# Which Side Chains Suit a Corynebacterium Ankyrin Repeat Protein?

The target is the ankyrin repeat domain-containing protein from Corynebacterium.

Target sequence: MTFVDTIDWASHDPEAVFFDASRVRDTAERVEALTAMLEFGWAPPTKLLPELADNPELCAQDAPVIEKLIAAGADPNAVNRFGETVWVHLVHSVASDEEQWPVYQALLTAEPDLQISARSLFNPLLNKRHFGLLALLRPYLPAQSISVPVDPATL

Starting binder, the first template: RRRRFRIEGGHVVLDRELFREILDEFFERLGAKDPSEIAGIAPDRARRAFQSILRRKIREEDEELQ

Computed backbone of the complex, before any changes:
């Protein structure tokens, strides 16, 4: 029995089911469930992507279903209650750039607005392990100055 | 010529043009033809390269104003 086998297809709250599926840790079960819900004809929540990216098991295998979620109405620019886009969660992930690379590409094809969370996105990129993502996002630099924390003793 | 950075509370705040120059040199320093090649480089190595370039560009920016 997998998560998809537990879905109530008569549910009056399909969006809650999408959020539950996005939290499934087993990657094959998560992708299977999300795909099945889309194929059934349910519309995903517009704010699903930040929640999905908060899943610590998010990986390259999610990229095809992310493309389908966006095509079905998930907003690549959506923010959670903290004003954070999907990108903020990817920047803070323990997964490497290599593990997340197809997810970055899937999101970029939707032409997202990277200015929405620019400070939350670019400051951690300069101080964390995602230098590949930093390089990938170079053409999308924010219009404003970038804050870079530098120890005064090293200047 | 205007200084393209400032110091605020222990942080360097970079003008967008200066930050772009730093990123361009970072990409070149690592010998990467595209961002996917940087993704394969050890993060500590990439971080040290970035900080080295940042420090030099800041120093050069100050020297041009003197």
């Amino acid at each position: 029995m997998t998560f998809v086998d537990t879905i109530d297809w008569a549910s009056h709250d399909p969006e809650a089911v999408f959020f539950d599926a996005s939290r499934v840790r087993d990657t094959a079960e998560r992708v299977e469930a999300l795909t099945a819900m889309l194929e059934f004809g349910w519309a995903p929540p517009t704010k699903l992507l930040p929640e999905l990216a908060d899943n610590p098991e998010l990986c390259a295998q999610d990229a095809p279903v992310i493309e389908k979620l966006i095509a079905a109405g998930a907003d690549p620019n959506a923010v959670n209650r903290f004003g954070e886009t999907v990108w903020v969660h990817l920047v803070h992930s323990v997964a490497s750039d290599e593990e997340q690379w197809p997810v970055y590409q899937a999101l970029l094809t939707a032409e997202p607005d990277l200015q929405i969370s620019a400070r939350s996105l670019f400051n951690p990129l300069l101080n964390k392990r995602h230098f590949g993502l930093l390089a990938l996002l170079r053409p999308y630099l924010p219009a404003q100055s970038i804050s870079v924390p530098v120890d005064p003793a090293t200047l | 010529r205007r200084r393209r950075f400032r110091i605020e509370g222990g942080h360097v705040v970079l003008d967008r043009e200066l930050f772009r120059e730093i990123l361009d040199e970072f990409f070149e320093r690592l010998g990467a033809k595209d961002p996917s090649e940087i993704a394969g480089i050890a993060p500590d190595r990439a971080r040290r390269a970035f900080q080295s370039i940042l420090r030099r560009k800041i120093r050069e920016e100050d020297e041009e104003l003197q």

All structures and binding changes here are computed, scored by a model on predicted interfaces; none is measured.

## Strand 2 and the three helices

Question 1. In the binder's strand 2, leucine 14 to arginine; in helix 1, arginine 20 to lysine and aspartate 24 to phenylalanine. How does this design compare with the template?

Result: It ranks far lower, and the template stays. Leu14 pairs backbone to backbone with target Ile146 and packs against target Val148, while Asp24 forms a salt bridge with target Arg138. The model cannot place the new design reliably, so its contacts cannot be read. Losing the negative charge opposite Arg138 may contribute.

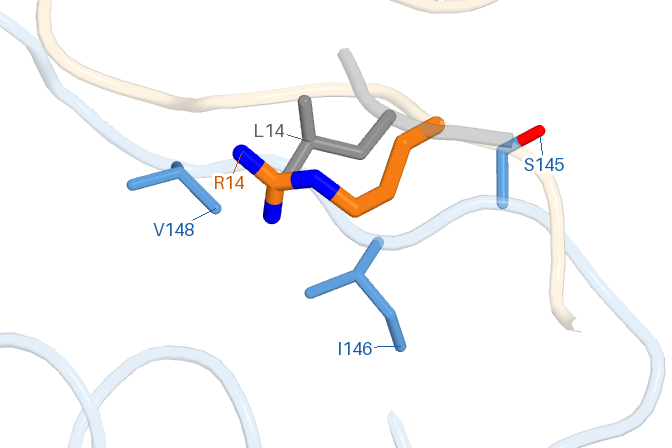
Leucine 14 to arginine, laid onto the template's pose, with the old side chain gray, the new one orange and target Ser145, Ile146 and Val148 blue. The close-ups each come from a single predicted structure, whose polar contacts are dashed; some don't hold up in repeat predictions, and the text doesn't count them.

Question 2. In helix 1, phenylalanine 19 to glutamate and phenylalanine 26 to glycine; in helix 2, isoleucine 38 to methionine. Better or worse?

Result: This design is predicted to bind worse, so the template is kept. Phe19 packs on target Leu126, Leu141 and Ile146; Glu19 keeps only a faint touch on Ile146. Gly26 loses Phe26's contact with target Phe131, whereas Met38 still reaches Phe131 and Ala135. A charged glutamate probably suits that greasy pocket poorly.

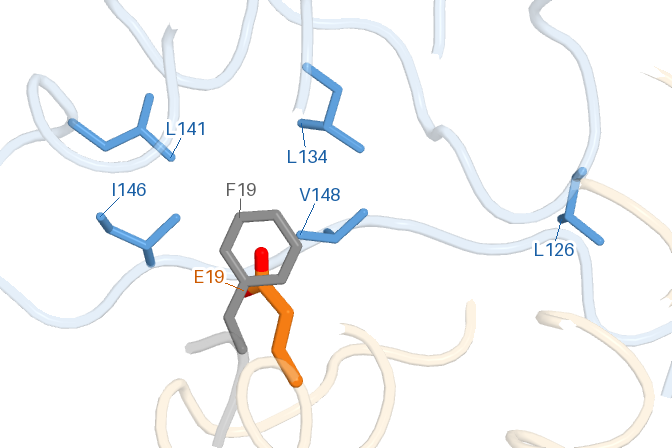
Phenylalanine 19 to glutamate, near target Leu126, Leu134, Leu141, Ile146 and Val148.

Question 3. In helix 1, phenylalanine 19 to leucine; in helix 3, alanine 46 to valine and phenylalanine 50 to arginine. What happens?

Result: The design underperforms the template in silico by a wide margin and is dropped. In the template, Phe19 covers target Leu126, Leu141 and Ile146, Ala46 touches target Phe131, and Phe50 packs on Leu126. No trustworthy placement emerges for the new side chains. One plausible factor is a charged arginine replacing nonpolar Phe50.

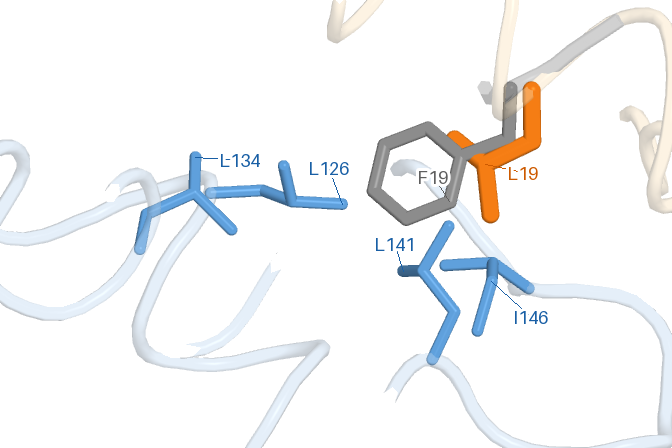
Phenylalanine 19 to leucine, laid onto the template's pose, near target Leu126, Leu134, Leu141 and Ile146.

## Strand 2 and the start of helix 1

Question 4. In strand 2, valine 12 to leucine; in the following loop, aspartate 15 to glutamate; in helix 3, proline 43 to methionine. Does the larger residue 12 help?

Result: The modelled interaction gets weaker, and the template remains. Leu12 keeps Val12's backbone pairing with target Val148 and its packing on target Val150. Residue 15 stays at the edge of Ser145, and residue 43 still rests on Arg129. Binder Leu54 loses Val150, but these contacts hardly explain the drop.

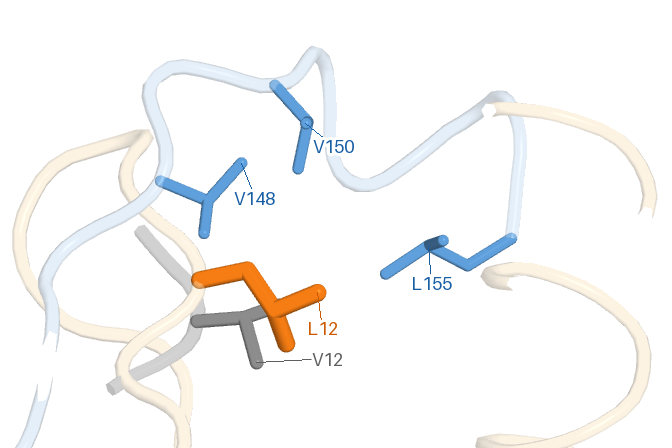
Valine 12 to leucine, near target Val148, Val150 and Leu155.

Question 5. In strand 1, isoleucine 7 to arginine; in strand 2, valine 12 to alanine; in helix 1, arginine 16 to tyrosine. Which way does the ranking move?

Result: Far higher; all three replacements enter the template. Arg16 hydrogen-bonds to the backbone of target Leu141 and Pro142; Tyr16 instead packs on Leu141, Pro142 and Ala143. Ala12 keeps the backbone pairing with Val148 but gives up Val150, and residue 7 has little contact either way. Elsewhere, binder Arg47 gains a salt bridge with target Asp151, and Gln51 reaches Val150 and the backbone of Pro149. The new charge pairing may help, though no single replacement can be credited.

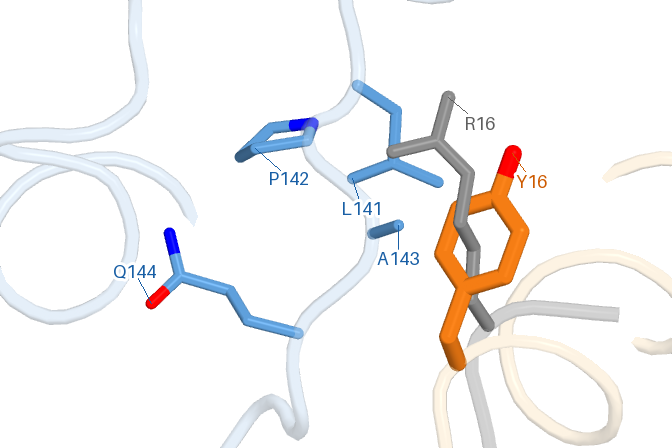
Arginine 16 to tyrosine, near target Leu141, Pro142, Ala143 and Gln144.

Question 6. In strand 2, histidine 11 to arginine; in the loop, aspartate 15 to proline; in helix 1, phenylalanine 27 to alanine; in helix 3, proline 43 to threonine. Is this an improvement?

Result: No, it is predicted to weaken binding, and the template stands. Arg11 retains His11's packing on target Val148 and Pro149 and adds hydrogen bonds to Ser147, side chain and backbone. Ala27, however, loses Phe27's contacts with target Leu134, Ala135 and Arg138. Gains and losses are mixed, and the contacts do not settle which replacement matters.

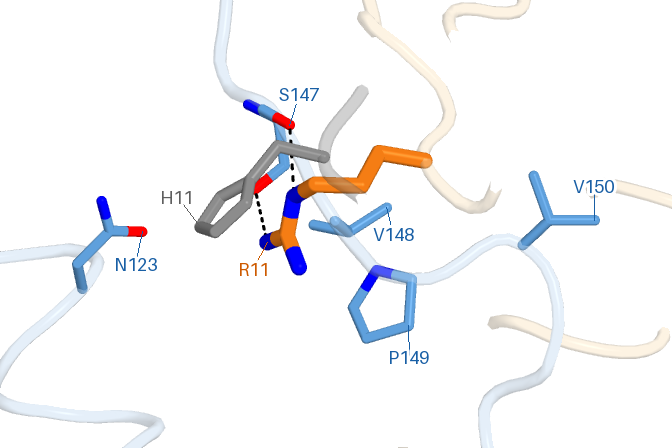
Histidine 11 to arginine, near target Asn123, Ser147, Val148, Pro149 and Val150.

## Helix 3 and its neighbours

Question 7. In the loop before helix 3, isoleucine 41 to valine; within helix 3, arginine 47 to asparagine and isoleucine 58 to methionine. Can a shorter residue 47 serve?

Result: The design outperforms the template in silico, and all three replacements are kept. Arg47 bonds to target Asn127, packs on Phe131 and forms a salt bridge with Asp151. Asn47 packs on Arg129 and Phe131 and hydrogen-bonds to Asp151. Residues 41 and 58 make almost no target contact. A neutral side chain may sit more easily beside positively charged Arg129.

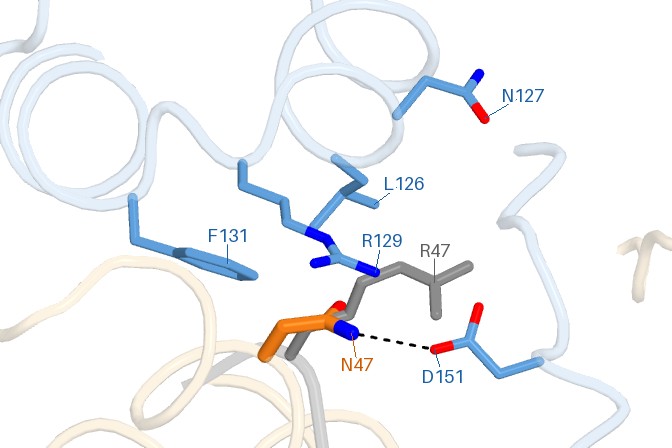
Arginine 47 to asparagine, near target Leu126, Asn127, Arg129, Phe131 and Asp151.

Question 8. In the loop before strand 2, glycine 10 to aspartate; in the strand, histidine 11 to arginine and valine 13 to isoleucine. What is the effect?

Result: Almost none: the design ranks level with the template, which is retained. Asp10 preserves the backbone pairing with target Val150. Arg11 adds hydrogen bonds to Asn127 and the backbone of Ser147, and Ile13 packs on Ser147 where Val13 only grazes it. The richer contacts do not explain the flat result.

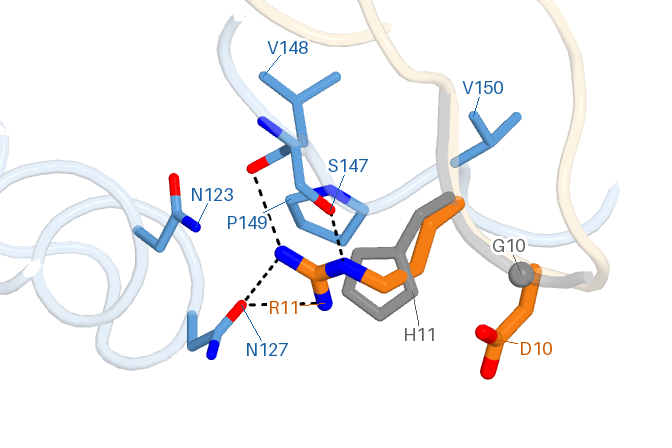
Histidine 11 to arginine with glycine 10 to aspartate, near target Asn123, Asn127, Ser147, Val148, Pro149 and Val150.

Question 9. In strand 2, leucine 14 to phenylalanine; in helix 3, proline 43 to arginine and phenylalanine 50 to asparagine. Does the design hold up?

Result: It ranks far lower, leaving the template unchanged. Leu14 pairs with target Ile146 and packs on Val148; Phe50 packs on target Leu126 and Phe131. The predicted placement is too uncertain to show what replaces these contacts. Polar asparagine is probably a poor substitute between two nonpolar residues.

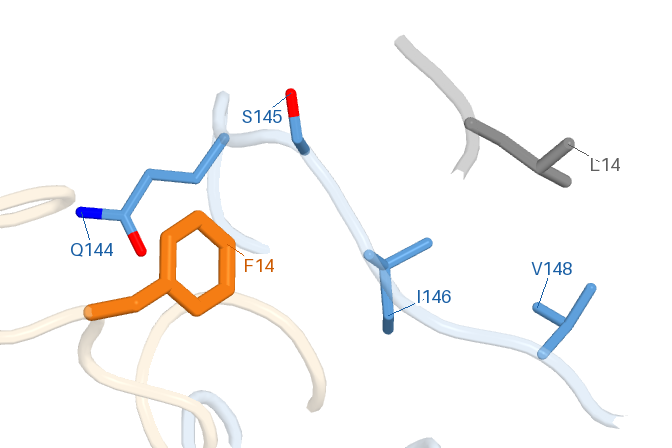
Leucine 14 to phenylalanine, laid onto the template's pose, near target Gln144, Ser145, Ile146 and Val148.

Question 10. All in helix 3: asparagine 47 to lysine, phenylalanine 50 to glycine and leucine 54 to histidine. What does the model predict?

Result: Much weaker binding, so nothing is carried forward. Asn47 packs on target Arg129 and Phe131 and bonds to Asp151, Phe50 covers Leu126 and Phe131, and Leu54 covers Val148 and Val150. The new pose is unreliable. Glycine has no side chain to replace Phe50's nonpolar surface, a likely part of the loss.

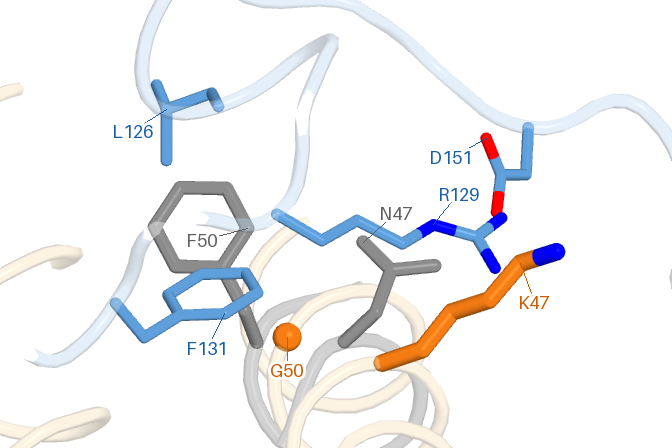
Asparagine 47 to lysine and phenylalanine 50 to glycine, laid onto the template's pose, near target Leu126, Arg129, Phe131 and Asp151.

## Strand 2 and the helix 1 surface

Question 11. In strand 2, alanine 12 to proline; in helix 1, phenylalanine 27 to tryptophan; in helix 3, proline 43 to threonine and phenylalanine 50 to isoleucine. Is the strand still well seated?

Result: The design is predicted to bind far worse, and the template holds. The whole pose shifts: residue 12 pairs with target Val150 instead of Val148, and His11 loses Val148 and Pro149. Trp27 touches only Ala135, and Ile50 loses Leu126. Proline lacks a backbone N–H, which may disturb the strand pairing.

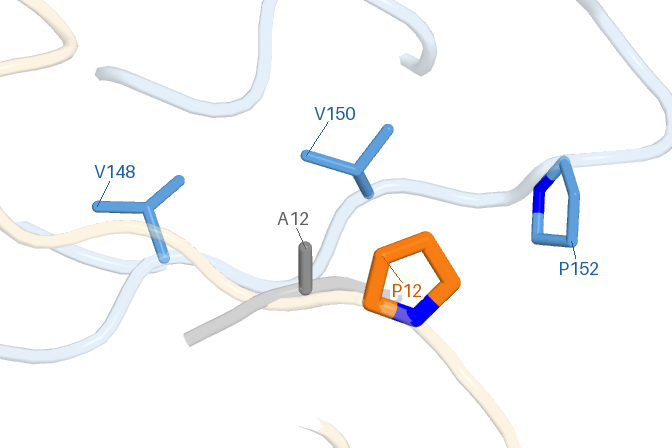
Alanine 12 to proline, near target Val148, Val150 and Pro152.

Question 12. In helix 1, leucine 23 to phenylalanine; in helix 3, proline 43 to phenylalanine and glutamine 51 to arginine. Do two added aromatics pay off?

Result: Not here; the design ranks lower and is set aside. Phe23 packs more fully on target Leu134, Ala135 and Arg138, and Phe43 on Arg129 and Phe131. But Arg51 keeps only Gln51's bond to the Pro149 backbone, losing Asp151 and Val150, and Asn47 also loses Asp151. Those lost polar contacts may outweigh the added aromatic surface.

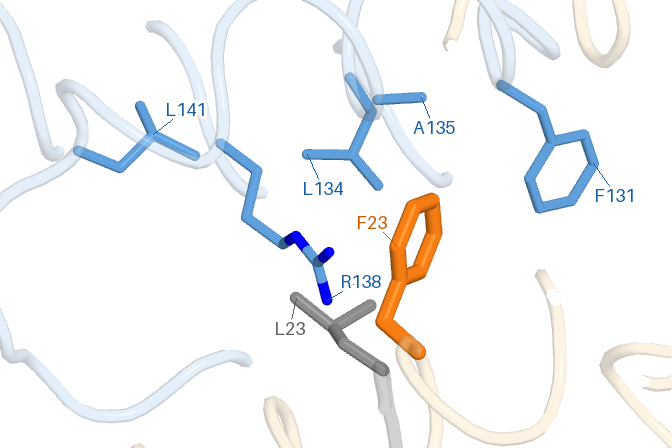
Leucine 23 to phenylalanine, near target Phe131, Leu134, Ala135, Arg138 and Leu141.

Question 13. In strand 2, alanine 12 to valine; in helix 1, tyrosine 16 to proline; in helix 3, asparagine 47 to glutamine. Where does this land?

Result: About level with the template, which stays in place. Val12 adds packing on target Val150. Pro16 leaves Leu141 and Pro142, touching Ala143 and Gln144. Gln47 reproduces Asn47's contacts with Arg129, Phe131 and Asp151, as might be expected of two neutral amides.

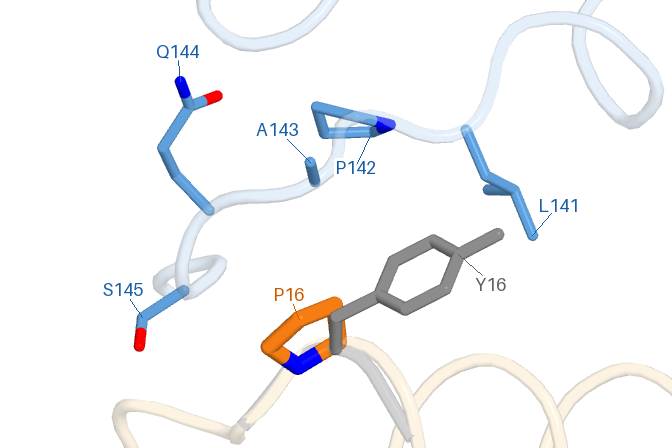
Tyrosine 16 to proline, near target Leu141, Pro142, Ala143, Gln144 and Ser145.

Question 14. In strand 2, histidine 11 to arginine and valine 13 to isoleucine; in helix 1, tyrosine 16 to isoleucine and phenylalanine 27 to alanine. What does this combination do?

Result: It is predicted to strengthen binding, and all four replacements join the template. Arg11 bonds to target Asn127 and Ser147, and Ile13 packs on Ser147. Ile16 trades Pro142 and Ala143 for Ile146 while keeping Leu141. Ala27 loses its contacts, yet Phe19 and Leu23 both gain Leu134. Nonpolar Ile16 seems well matched to Leu141 and Ile146, but its share of the gain is not isolated.

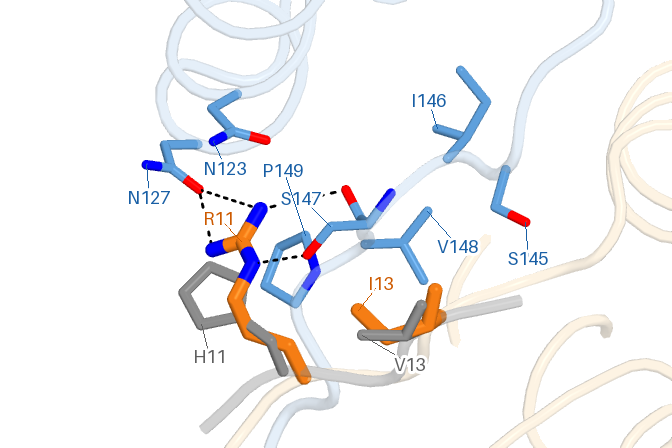
Histidine 11 to arginine and valine 13 to isoleucine, near target Asn123, Asn127, Ser145, Ile146, Ser147, Val148 and Pro149.

## Helix 1, helix 2 and the strand

Question 15. In helix 1, arginine 20 to tyrosine; in helix 2, proline 35 to threonine and glycine 40 to aspartate; in helix 3, glutamine 51 to arginine. Does the interface tolerate this?

Result: The design ranks far lower, and the template is unchanged. Tyr20 gains target Phe122, Leu141 and the Pro142 backbone, and keeps Arg138. Yet the pose shifts: Thr35 loses Trp101 and Ala135, Arg51 moves to Ala153 and Thr154, and Arg11 loses its bonds to Ser147. Less nonpolar contact around Trp101 may be one cause.

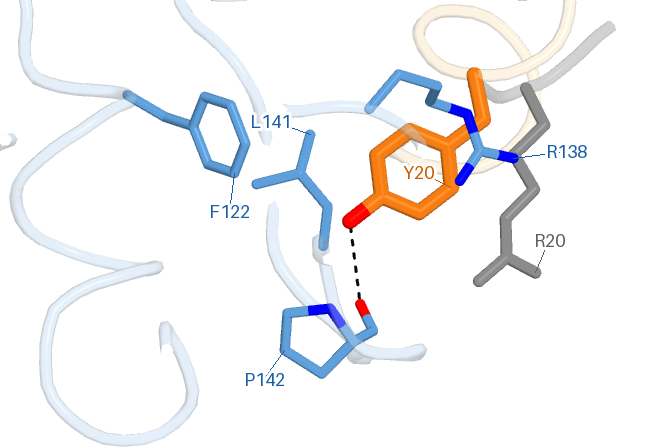
Arginine 20 to tyrosine, near target Phe122, Arg138, Leu141 and Pro142.

Question 16. In strand 2, alanine 12 to valine; in helix 1, isoleucine 16 to valine; in helix 3, phenylalanine 50 to isoleucine. How much do these modest changes matter?

Result: A great deal: the modelled interaction becomes far weaker, and the template is kept. Val12 gains target Val150, but Val16 swaps Ile146 for Ala143, and Ile50 loses Val148 while holding Phe131. The smaller side chains at 16 and 50 may leave nonpolar target surface uncovered.

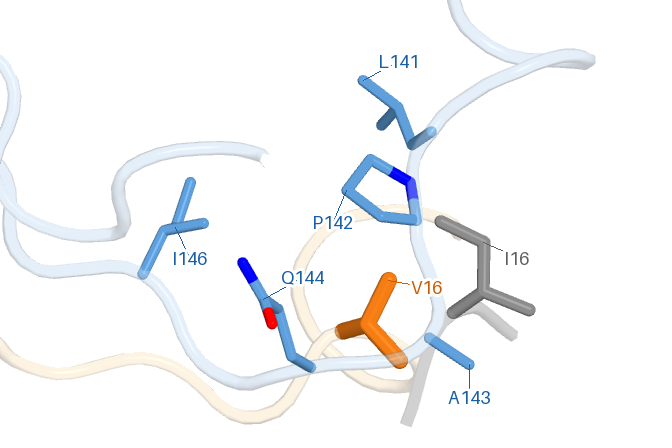
Isoleucine 16 to valine, near target Leu141, Pro142, Ala143, Gln144 and Ile146.

Question 17. In strand 2, isoleucine 13 to valine; in the loop, aspartate 15 to serine; in helix 1, isoleucine 16 to arginine and arginine 20 to glutamate. Does rearranging the charges help?

Result: The design underperforms the template in silico and is not adopted. Glu20 forms a salt bridge with target Arg138, which Arg20 meets with like charge. Arg16 bonds to the backbone of Leu141 and Pro142 but loses Ile146, and Val13 barely reaches Ser147. Putting a charge at nonpolar position 16 may cost more than the new salt bridge returns.

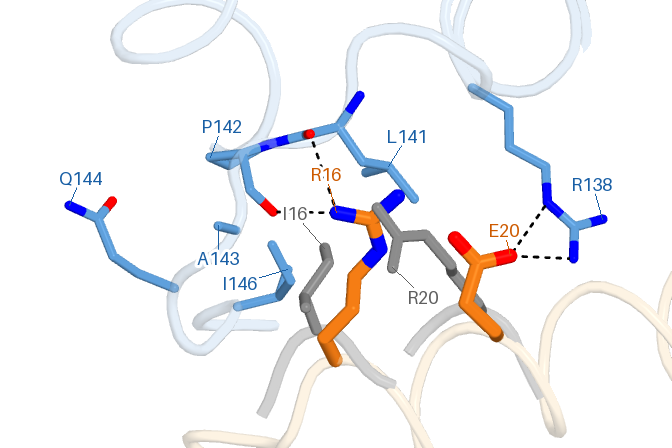
Isoleucine 16 to arginine and arginine 20 to glutamate, near target Arg138, Leu141, Pro142, Ala143, Gln144 and Ile146.

Question 18. In strand 2, arginine 11 to glutamine; in helix 1, leucine 23 to isoleucine; in helix 2, isoleucine 38 to arginine. Which way does it go?

Result: Sharply down in predicted binding, so the template survives. Gln11 bonds to target Asn123 and Ser147 but loses Asn127. Ile23 keeps Leu134 and Arg138. Arg38 leaves Phe131 and Gly132 for Trp101, while Pro35 loses Trp101 and Ala135. A charged residue is probably a poor fit where Ile38 met Phe131.

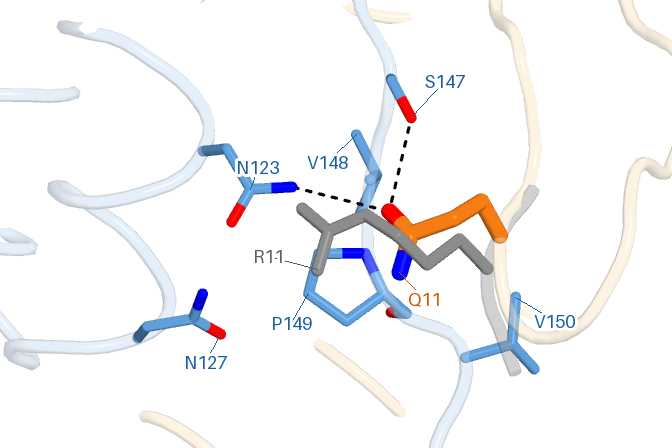
Arginine 11 to glutamine, near target Asn123, Asn127, Ser147, Val148, Pro149 and Val150.

## The complete interface

The best design overall is the template formed in Question 14. It ranks far higher than the starting binder, and its predicted interface is confident. It carries Arg7, Arg11, Ala12, Ile13, Ile16, Ala27, Val41, Asn47 and Met58.

Final binder: RRRRFRREGGRAILDIELFREILDEFAERLGAKDPSEIAGVAPDRANRAFQSILRRKMREEDEELQ

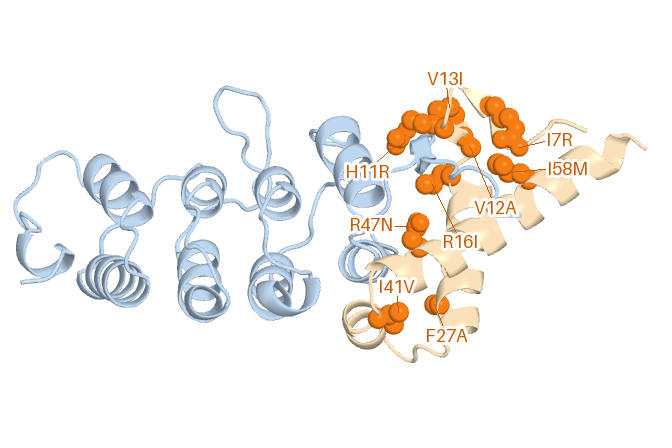
The whole final complex, target pale blue and binder pale orange, with side chains that differ from the start as orange spheres.

## What this target wants from a binder

The predictions favor a strand that pairs its backbone with target Ile146, Val148 and Val150, through binder residues 14, 12 and 10. Leu14 is best left alone, and proline at 12 is best avoided; alanine serves there, while valine gives mixed results. Arginine at 11 reaches Asn127 and Ser147, but its ranking depends on its companions.

On helix 1, the predictions favor nonpolar side chains facing Leu141 and Ile146: phenylalanine at 19 and isoleucine at 16. Asp24 offers a charge partner for Arg138. Every replacement tried at Arg20 ranks lower, always alongside others, even one that adds a salt bridge.

Helices 2 and 3 cover Trp101 and Phe131. Pro35, a nonpolar residue at 38 and especially Phe50 look worth keeping; arginine, asparagine, glycine and isoleucine at 50 all appear in designs that rank far lower. Position 47 suits a neutral amide that reaches Asp151, and Gln51 outranks arginine in both designs that test it.

Most replacements were tested in groups, so these are preferences to weigh rather than isolated effects. What to avoid, on present predictions, is charge or lost bulk against the nonpolar patches, and anything that disturbs the strand pairing.